# Replacing residues in a nanobody modelled against RPR2

The target is RPR2 from *Hepatospora eriocheir*, possibly one domain of the full protein. RPR2 family proteins are known as subunits of ribonuclease P, the enzyme that trims precursor tRNAs. The binder is a nanobody, numbered here straight along its chain, not by an antibody scheme.

Target sequence: MKKNNISVLEQINYLYKLAIKFPENKSFIKKIVNLTNHNQIKLGKLKRTICFKCNKVLILNKNLLMNYIKKESGFGLSRKCTECQSEKFYVFRNKK

Starting nanobody sequence: QVQLQESGGGLVQAGGSLRLSCAASGRNPSTYDMGWFRQAPGKEREFVAAIDSIIGNANYADSVKGRFTISRDNAKNTVYLQMNSLKPEDTAVYYCAAWKEEDDGYADLYWGQGTQVTVSS

Folding the sequences together gives this model.
């Protein structure tokens, strides 16, 4: 199965814009998840902006807490969903 | 790879304003989150403000909320920090930073060379 994904990608982008505009409505993220699973599509960088437990876009000062902190693994960035408390921590790698 | 060039630092009296700029160049600079950290003499580098590359969320340290505003001009690959109501405690070298979270649990972090901000009482 080749190139059937263009219309699906357009649908995902549209649903994502709706999820930002209506952040309390979980149906848009649920539809995105269904489309990606059915069509074996990867979300790429959008994946980091979504809480898949809550089916919502993570929006700072609403359902996202971000902290720049040092943990035992090193200095980094914490992204935490305030609704389900799930956290992703990214350790910084200093580049020159 | 990304290179960062800060400008706009200087000497200002308490209550005054400064606007810092950070121009990003190199490979796909618009895909990086960008922000500002600062380091006062004898202290650790601390977070000031950041703006993400996807939604445009702006995040601020509590010490600067309401006084500082971060913004981004994607056409110029430039991030700005408007600093109002400056206090002597804001005196520091301000570093522009750029980073991109990766699926391996790391984020590559690039720094500018820093620009001095001095707030006299």
């Amino acid at each position: 199965m080749k190139k059937n994904n263009i219309s699906v990608l357009e649908q995902i982008n549209y649903l994502y814009k709706l999820a930002i505009k209506f952040p309390e409505n979980k149906s848009f993220i649920k539809k995105i998840v269904n489309l990606t699973n059915h069509n074996q599509i990867k979300l790429g960088k959008l994946k980091r902006t979504i809480c898949f437990k809550c089916n919502k876009v993570l929006i700072l000062n609403k359902n996202l807490l971000m902290n720049y902190i040092k943990k035992e693994s090193g200095f980094g960035l914490s992204r935490k969903c305030t609704e389900c408390q799930s956290e992703k921590f990214y350790v910084f790698r200093n580049k020159k | 790879q990304v290179q960062l060039q800060e400008s706009g630092g200087g000497l200002v009296q308490a209550g005054g304003s400064l606007r810092l700029s950070c121009a990003a160049s190199g490979r796909n600079p618009s895909t990086y989150d960008m922000g500002w950290f600062r380091q006062a003499p004898g202290k650790e580098r601390e977070f000031v403000a950041a703006i993400d590359s996807i939604i445009g969320n702006a995040n601020y340290a509590d010490s600067v909320k309401g006084r500082f505003t971060i913004s981004r001009d994607n056409a110029k690959n430039t991030v700005y920090l408007q600093m109002n109501s400056l206090k002597p405690e804001d005196t520091a070298v301000y570093y522009c930073a750029a980073w991109k979270e990766e699926d391996d649990g790391y984020a590559d972090l690039y720094w500018g060379q820093g620009t001095q901000v001095t707030v006299s009482s």

Everything below is computed, not measured: the structures are predicted, and each verdict comes from a model's interface score, not an assay.

In the starting model, CDR3 did most of the work. Its A107 and L109 paired backbone to backbone with the target's strand around V91, R93 and K95, while D104 and D108 both formed salt bridges with the target's R93. W99 lay against the target's Y68 and F92, and E101 sat by R48, L77 and Y90. CDR2 covered a second patch: I54 met the target's K45 and T49, and N57 and N59 met L60. Framework residues F37 and F47 touched F75 and Y68. Much of this target surface is basic, with greasy side chains in between.

Each variant below was built on the running best at that point.

## I54P, D104V, L109Q

This variant, with one replacement in CDR2 and two in CDR3, was inferior by the score, so the start remained the running best. V104 lost the salt bridge to the target's R93, and P54 made only slight contact where I54 had packed. Q109 kept both its backbone pairing and its contact with F92. Losing the acid opposite an arginine probably hurt, but the three changes were not separated.

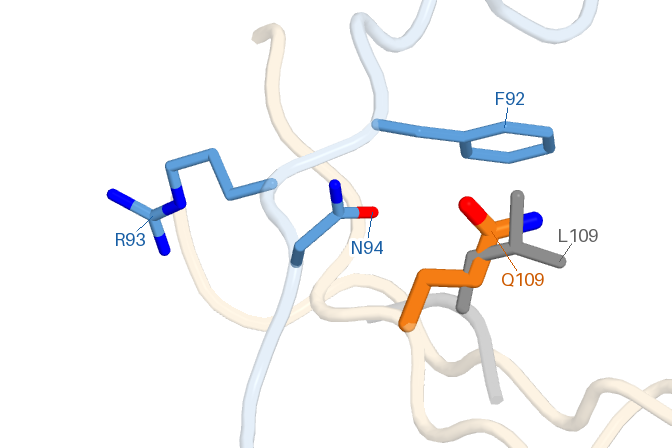
Close-up of L109Q near the target's F92, R93 and N94, with the old side chain gray, the new one orange and the target's residues blue. The close-ups each come from a single predicted structure, whose polar contacts are dashed; a bond that most other predictions lack is treated as absent in the text.

## N57Y, W99M, L109I

Computed to be favorable, this variant became the running best. In CDR2, Y57 reached the target's I59 as well as L60. In CDR3, M99 kept F92 but gave up Y68, while I109 added N94 to its contact with F92 and held its backbone bonds. E101 also gained a salt bridge with the target's R79. The larger, aromatic Y57 plausibly covered more greasy surface than asparagine could, though the gain belongs to the set.

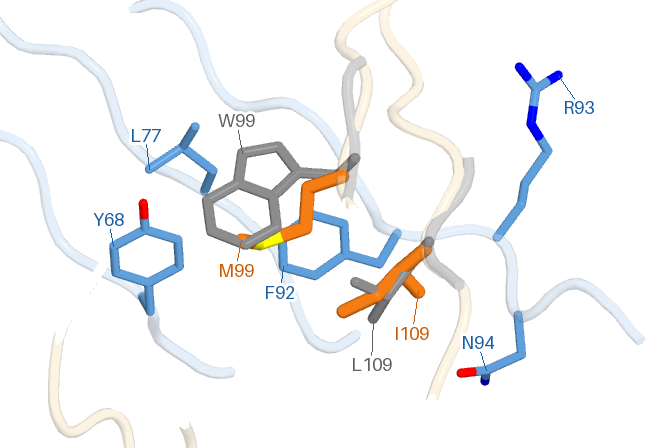
Close-up of L109I and W99M with the target's Y68, L77, F92, R93 and N94.

## M99Y, I109L

The score barely moved for this CDR3 pair, and the running best was kept. Y99 packed on the target's Y68 and F92 and hydrogen-bonded to Y68, whereas L109 lost the N94 contact that I109 had made. The contacts don't say whether these effects offset each other or neither mattered much.

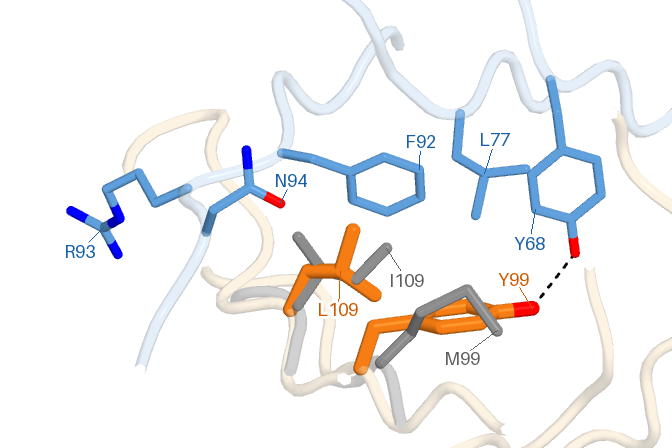
Close-up of I109L and M99Y with the target's Y68, L77, F92, R93 and N94.

## S53K, E102F, G105W

By the score this variant was inferior, and it was dropped. K53, in CDR2, put a positive charge close to the target's R48, so repulsion is a likely contributor. In CDR3, F102 packed on R93 and W105 gained a backbone bond with V91, yet E101 lost its salt bridge with R79 and its contact with L77. New aromatic contact did not make up the difference.

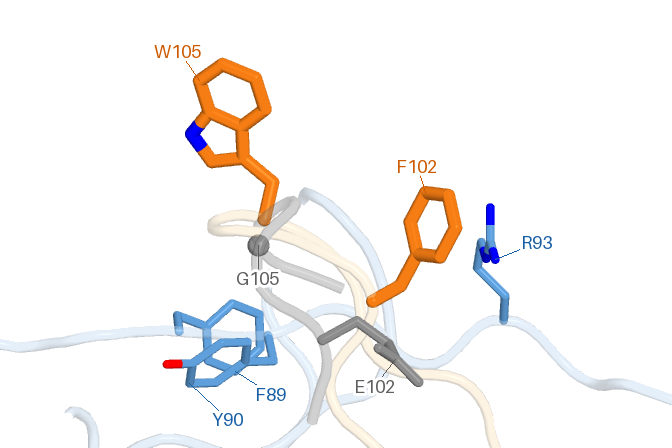
Close-up of G105W and E102F with the target's F89, Y90 and R93.

## D104V, D108L, Y110I

This CDR3 variant was inferior by a large margin, and the running best stood. Both aspartates had bridged to the target's R93; V104 touched nothing steadily, and L108 kept only its packing on K95. I110 also lost the K95 contact that Y110 had made. E102 picked up a salt bridge with R93, but removing two negative charges from a basic patch was probably costly.

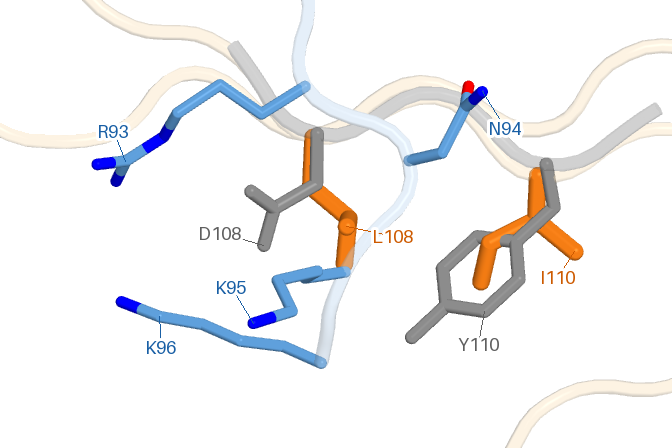
Close-up of D108L and Y110I with the target's R93, N94, K95 and K96.

## T31N, D108Y

Far inferior by the score, this variant was not carried forward. In CDR1, N31 gained a hydrogen bond to the target's K45. In CDR3, Y108 packed on R93 and K95 but could not replace the aspartate's salt bridge, and D104 lost its own bridge to R93 as well. An uncharged ring seems a poor substitute for an acid here, though T31N came along with it.

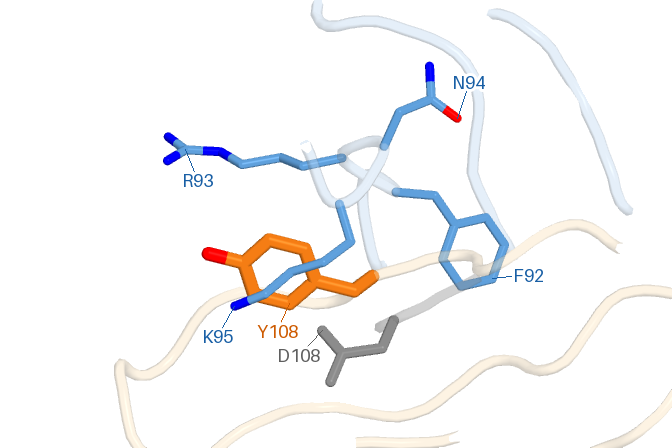
Close-up of D108Y with the target's F92, R93, N94 and K95.

## Y106H, D108E

This pair was computed to be unfavorable, and the running best did not change. H106 kept its packing on the target's R93 but lost V91. E108 retained the negative charge and the K95 contact, yet its salt bridge with R93 was gone from the model. Glutamate's extra length may suit this spot less well than aspartate, although the histidine could equally share the blame.

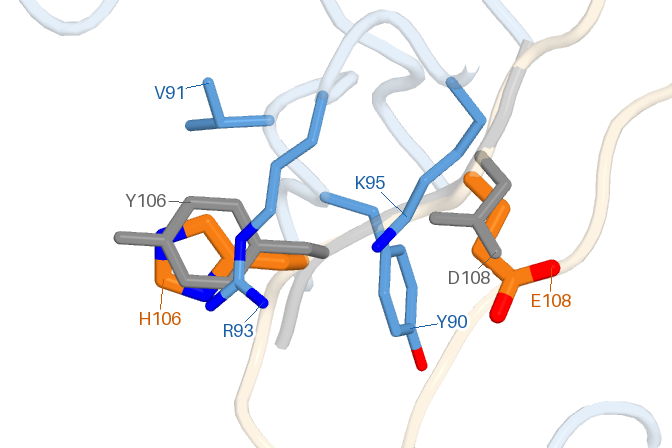
Close-up of Y106H and D108E with the target's Y90, V91, R93 and K95.

## D33N, D108Y

The score put this variant far below the running best, which stayed in place. D33, in CDR1, had bridged to the target's R48; N33 only grazed Y68 and L77. Y108 again packed on R93 and K95 without a salt bridge, and D104 lost its bridge too. Two acids facing arginines had been neutralized at once, which is a plausible reason for the size of the drop.

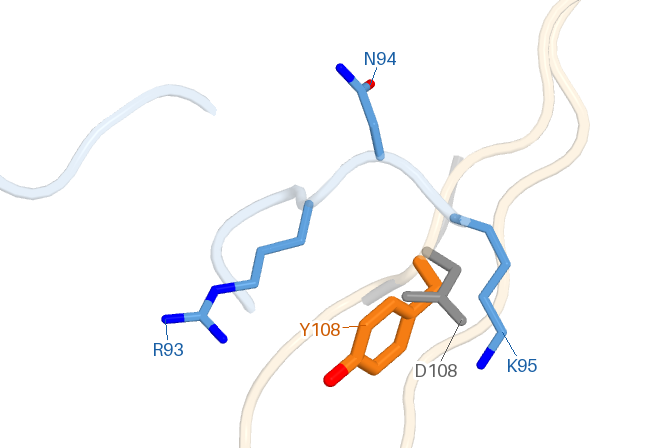
Close-up of D108Y with the target's R93, N94 and K95.

## G105M, Y106G, D108Y

Another large drop followed from these three CDR3 replacements, and none was kept. M105 found no steady partner, and G106 had no side chain with which to hold the target's V91 and R93. Y108 packed on R93 and K95, but the salt bridges from positions 104 and 108 to R93 were both absent. E102 gained one with K95, evidently too little to compensate.

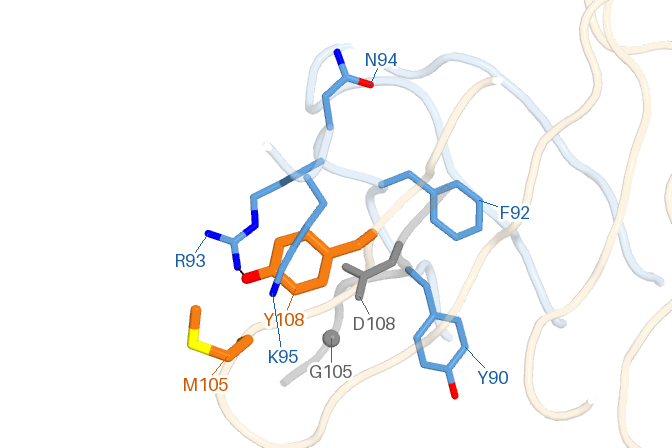
Close-up of D108Y and G105M with the target's Y90, F92, R93, N94 and K95.

## E101H, E102Y, I109F

Inferior by the score, this CDR3 variant left the running best as it was. H101 still packed on the target's R48, L77 and Y90, but the salt bridges E101 had made with R48 and R79 disappeared. Y102 made as little contact as E102 had, and F109 kept F92 but lost N94. Loss of the negative charge at 101 is the likeliest problem, though not an isolated one.

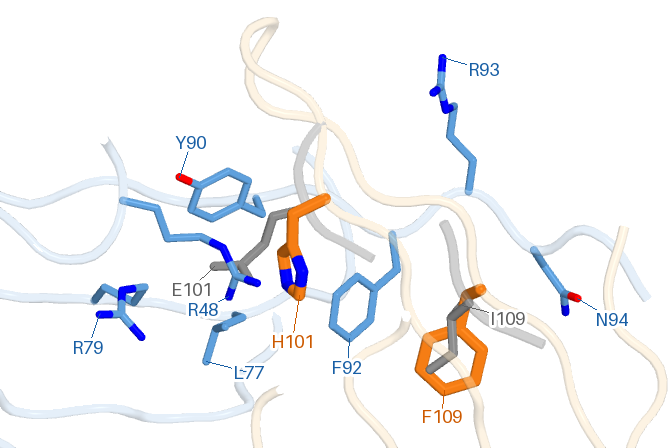
Close-up of E101H and I109F with the target's R48, L77, R79, Y90, F92, R93 and N94.

## N28T, I55F, K100R

This variant was superior by the score and became the running best. The clearest change was in CDR2, where I55 had packed on the target's T49 and F55 instead met Y16, I20 and V57. T28, in CDR1, touched nothing steadily, just as N28 had not. In CDR3, R100 was no longer close to K45, as K100 had been. A bigger, aromatic side chain on a greasy patch is the natural explanation, but the other two replacements came with it.

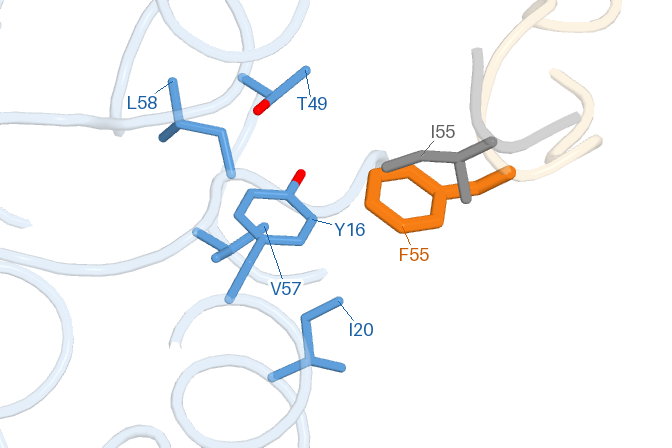
Close-up of I55F with the target's Y16, I20, T49, V57 and L58.

## Y57F, D108L

Computed to be unfavorable, this variant was set aside. F57 kept the contacts of Y57 with the target's I59 and L60, so the visible change lay in CDR3: L108 packed on K95 but lost the salt bridge with R93, and I109 lost a backbone bond with K95. The missing charge at 108 fits the result, though a cost from Y57F can't be excluded.

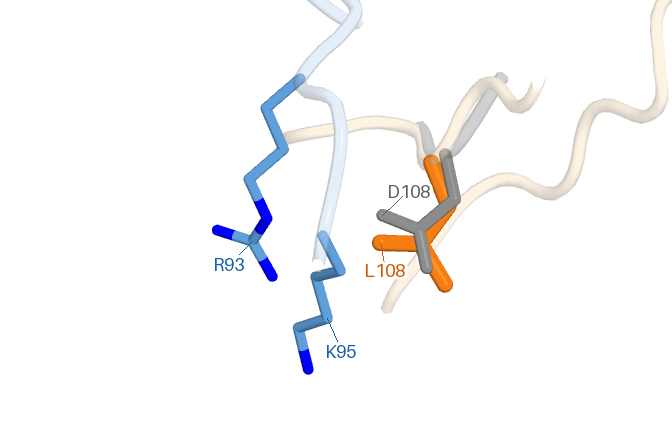
Close-up of D108L with the target's R93 and K95.

## S53T, N59R, Y106I

The score ranked this variant as inferior, and the running best held. T53 made no steady contact, as before. R59 packed on the target's L60 and M66 but lost the hydrogen bond N59 had made to the backbone of M66. I106 kept R93 and lost V91, while D104 lost its salt bridge. Adding a positive charge to a binder facing a basic surface may have hurt.

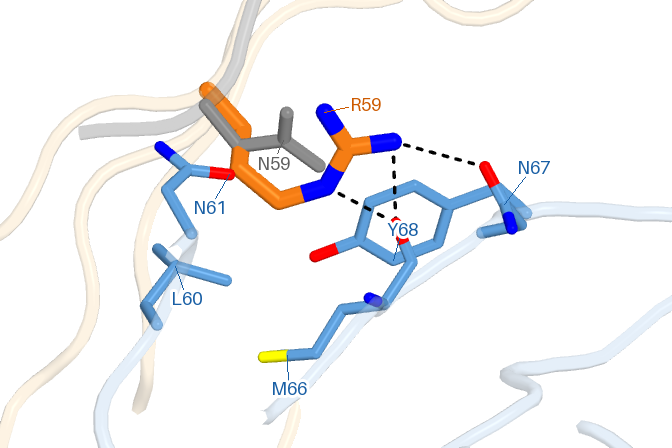
Close-up of N59R with the target's L60, N61, M66, N67 and Y68.

## S53Q, I54P

These neighboring CDR2 replacements were superior by the score and were carried forward. The backbone of Q53 hydrogen-bonded to the target's R48, and P54 packed on T49 where I54 had packed on K45. Nearby, D33 bridged to R48, D52 reached L60, and F55 swapped Y16 for I59. P54 had also appeared in the inferior first variant, so its value may depend on its surroundings; the contacts don't show which replacement helped.

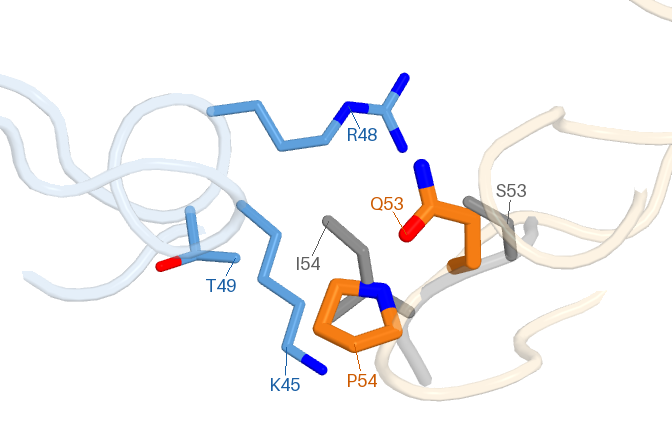
Close-up of I54P and S53Q with the target's K45, R48 and T49.

## D52L, D108Y

This variant fell far below the running best and was rejected. L52, in CDR2, moved its packing from the target's L60 to M66, and F55 lost I20 and V57. In CDR3, Y108 packed on R93 and K96 without the salt bridge. Two negative charges had gone from a binder that faces a basic surface, a likely part of the cost.

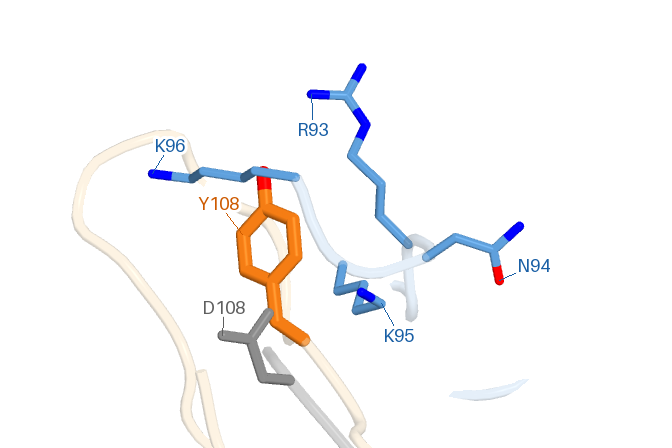
Close-up of D108Y with the target's R93, N94, K95 and K96.

## Q53E, I109T

Inferior by the score, this variant did not displace the running best. E53 kept the backbone hydrogen bond to the target's R48, and D52 even gained a salt bridge with R48. T109 kept its backbone bonds and F92 but lost N94, while F55 lost I59. Threonine, smaller and more polar than isoleucine, probably filled the greasy spot less well, though Q53E may have contributed.

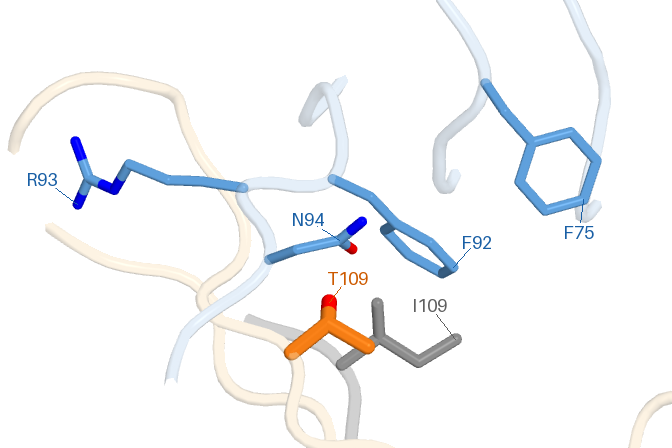
Close-up of I109T with the target's F75, F92, R93 and N94.

## The overall best

The S53Q, I54P variant finished as the overall best, far superior to the start by the score. It carries N28T, S53Q, I54P, I55F, N57Y, W99M, K100R and L109I.

Final nanobody sequence: QVQLQESGGGLVQAGGSLRLSCAASGRTPSTYDMGWFRQAPGKEREFVAAIDQPFGYANYADSVKGRFTISRDNAKNTVYLQMNSLKPEDTAVYYCAAMREEDDGYADIYWGQGTQVTVSS

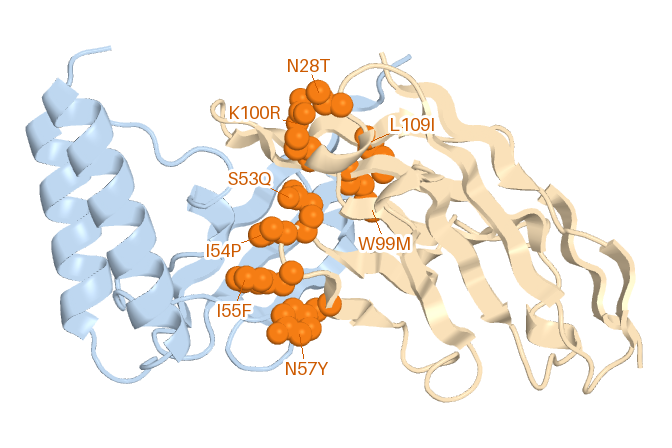
The whole final complex, with the target pale blue, the binder pale orange and the side chains that differ from the start shown as orange spheres.

## What this target wants from a binder

The predictions favor negative charge opposite the target's arginines. D108 is the most consistent case: tyrosine, leucine and glutamate were all inferior there, whatever accompanied them, and each lost the salt bridge with R93. D104 bridges to the same arginine, and both variants with D104V were inferior. E101, facing R48 and R79, and D33, facing R48, look worth keeping too, on the thinner evidence of one combined variant each.

Between those charges, the predictions favor greasy side chains. Position 109 seems to want a medium-sized aliphatic: isoleucine and leucine scored about alike when position 99 changed too, while variants with glutamine, threonine or phenylalanine were inferior. Phenylalanine at 55 and tyrosine at 57 suit the patch around I20, V57, I59 and L60. Y106 is best left as tyrosine, since histidine, glycine and isoleucine all came in inferior variants. Position 99 looks tolerant, with methionine and tyrosine close.

What to avoid is neutralizing the acids, or adding positive charge near R48 or M66, as S53K and N59R did. Because every variant combined replacements, these are leanings rather than proven single effects, and whether any of these designs really binds remains unknown.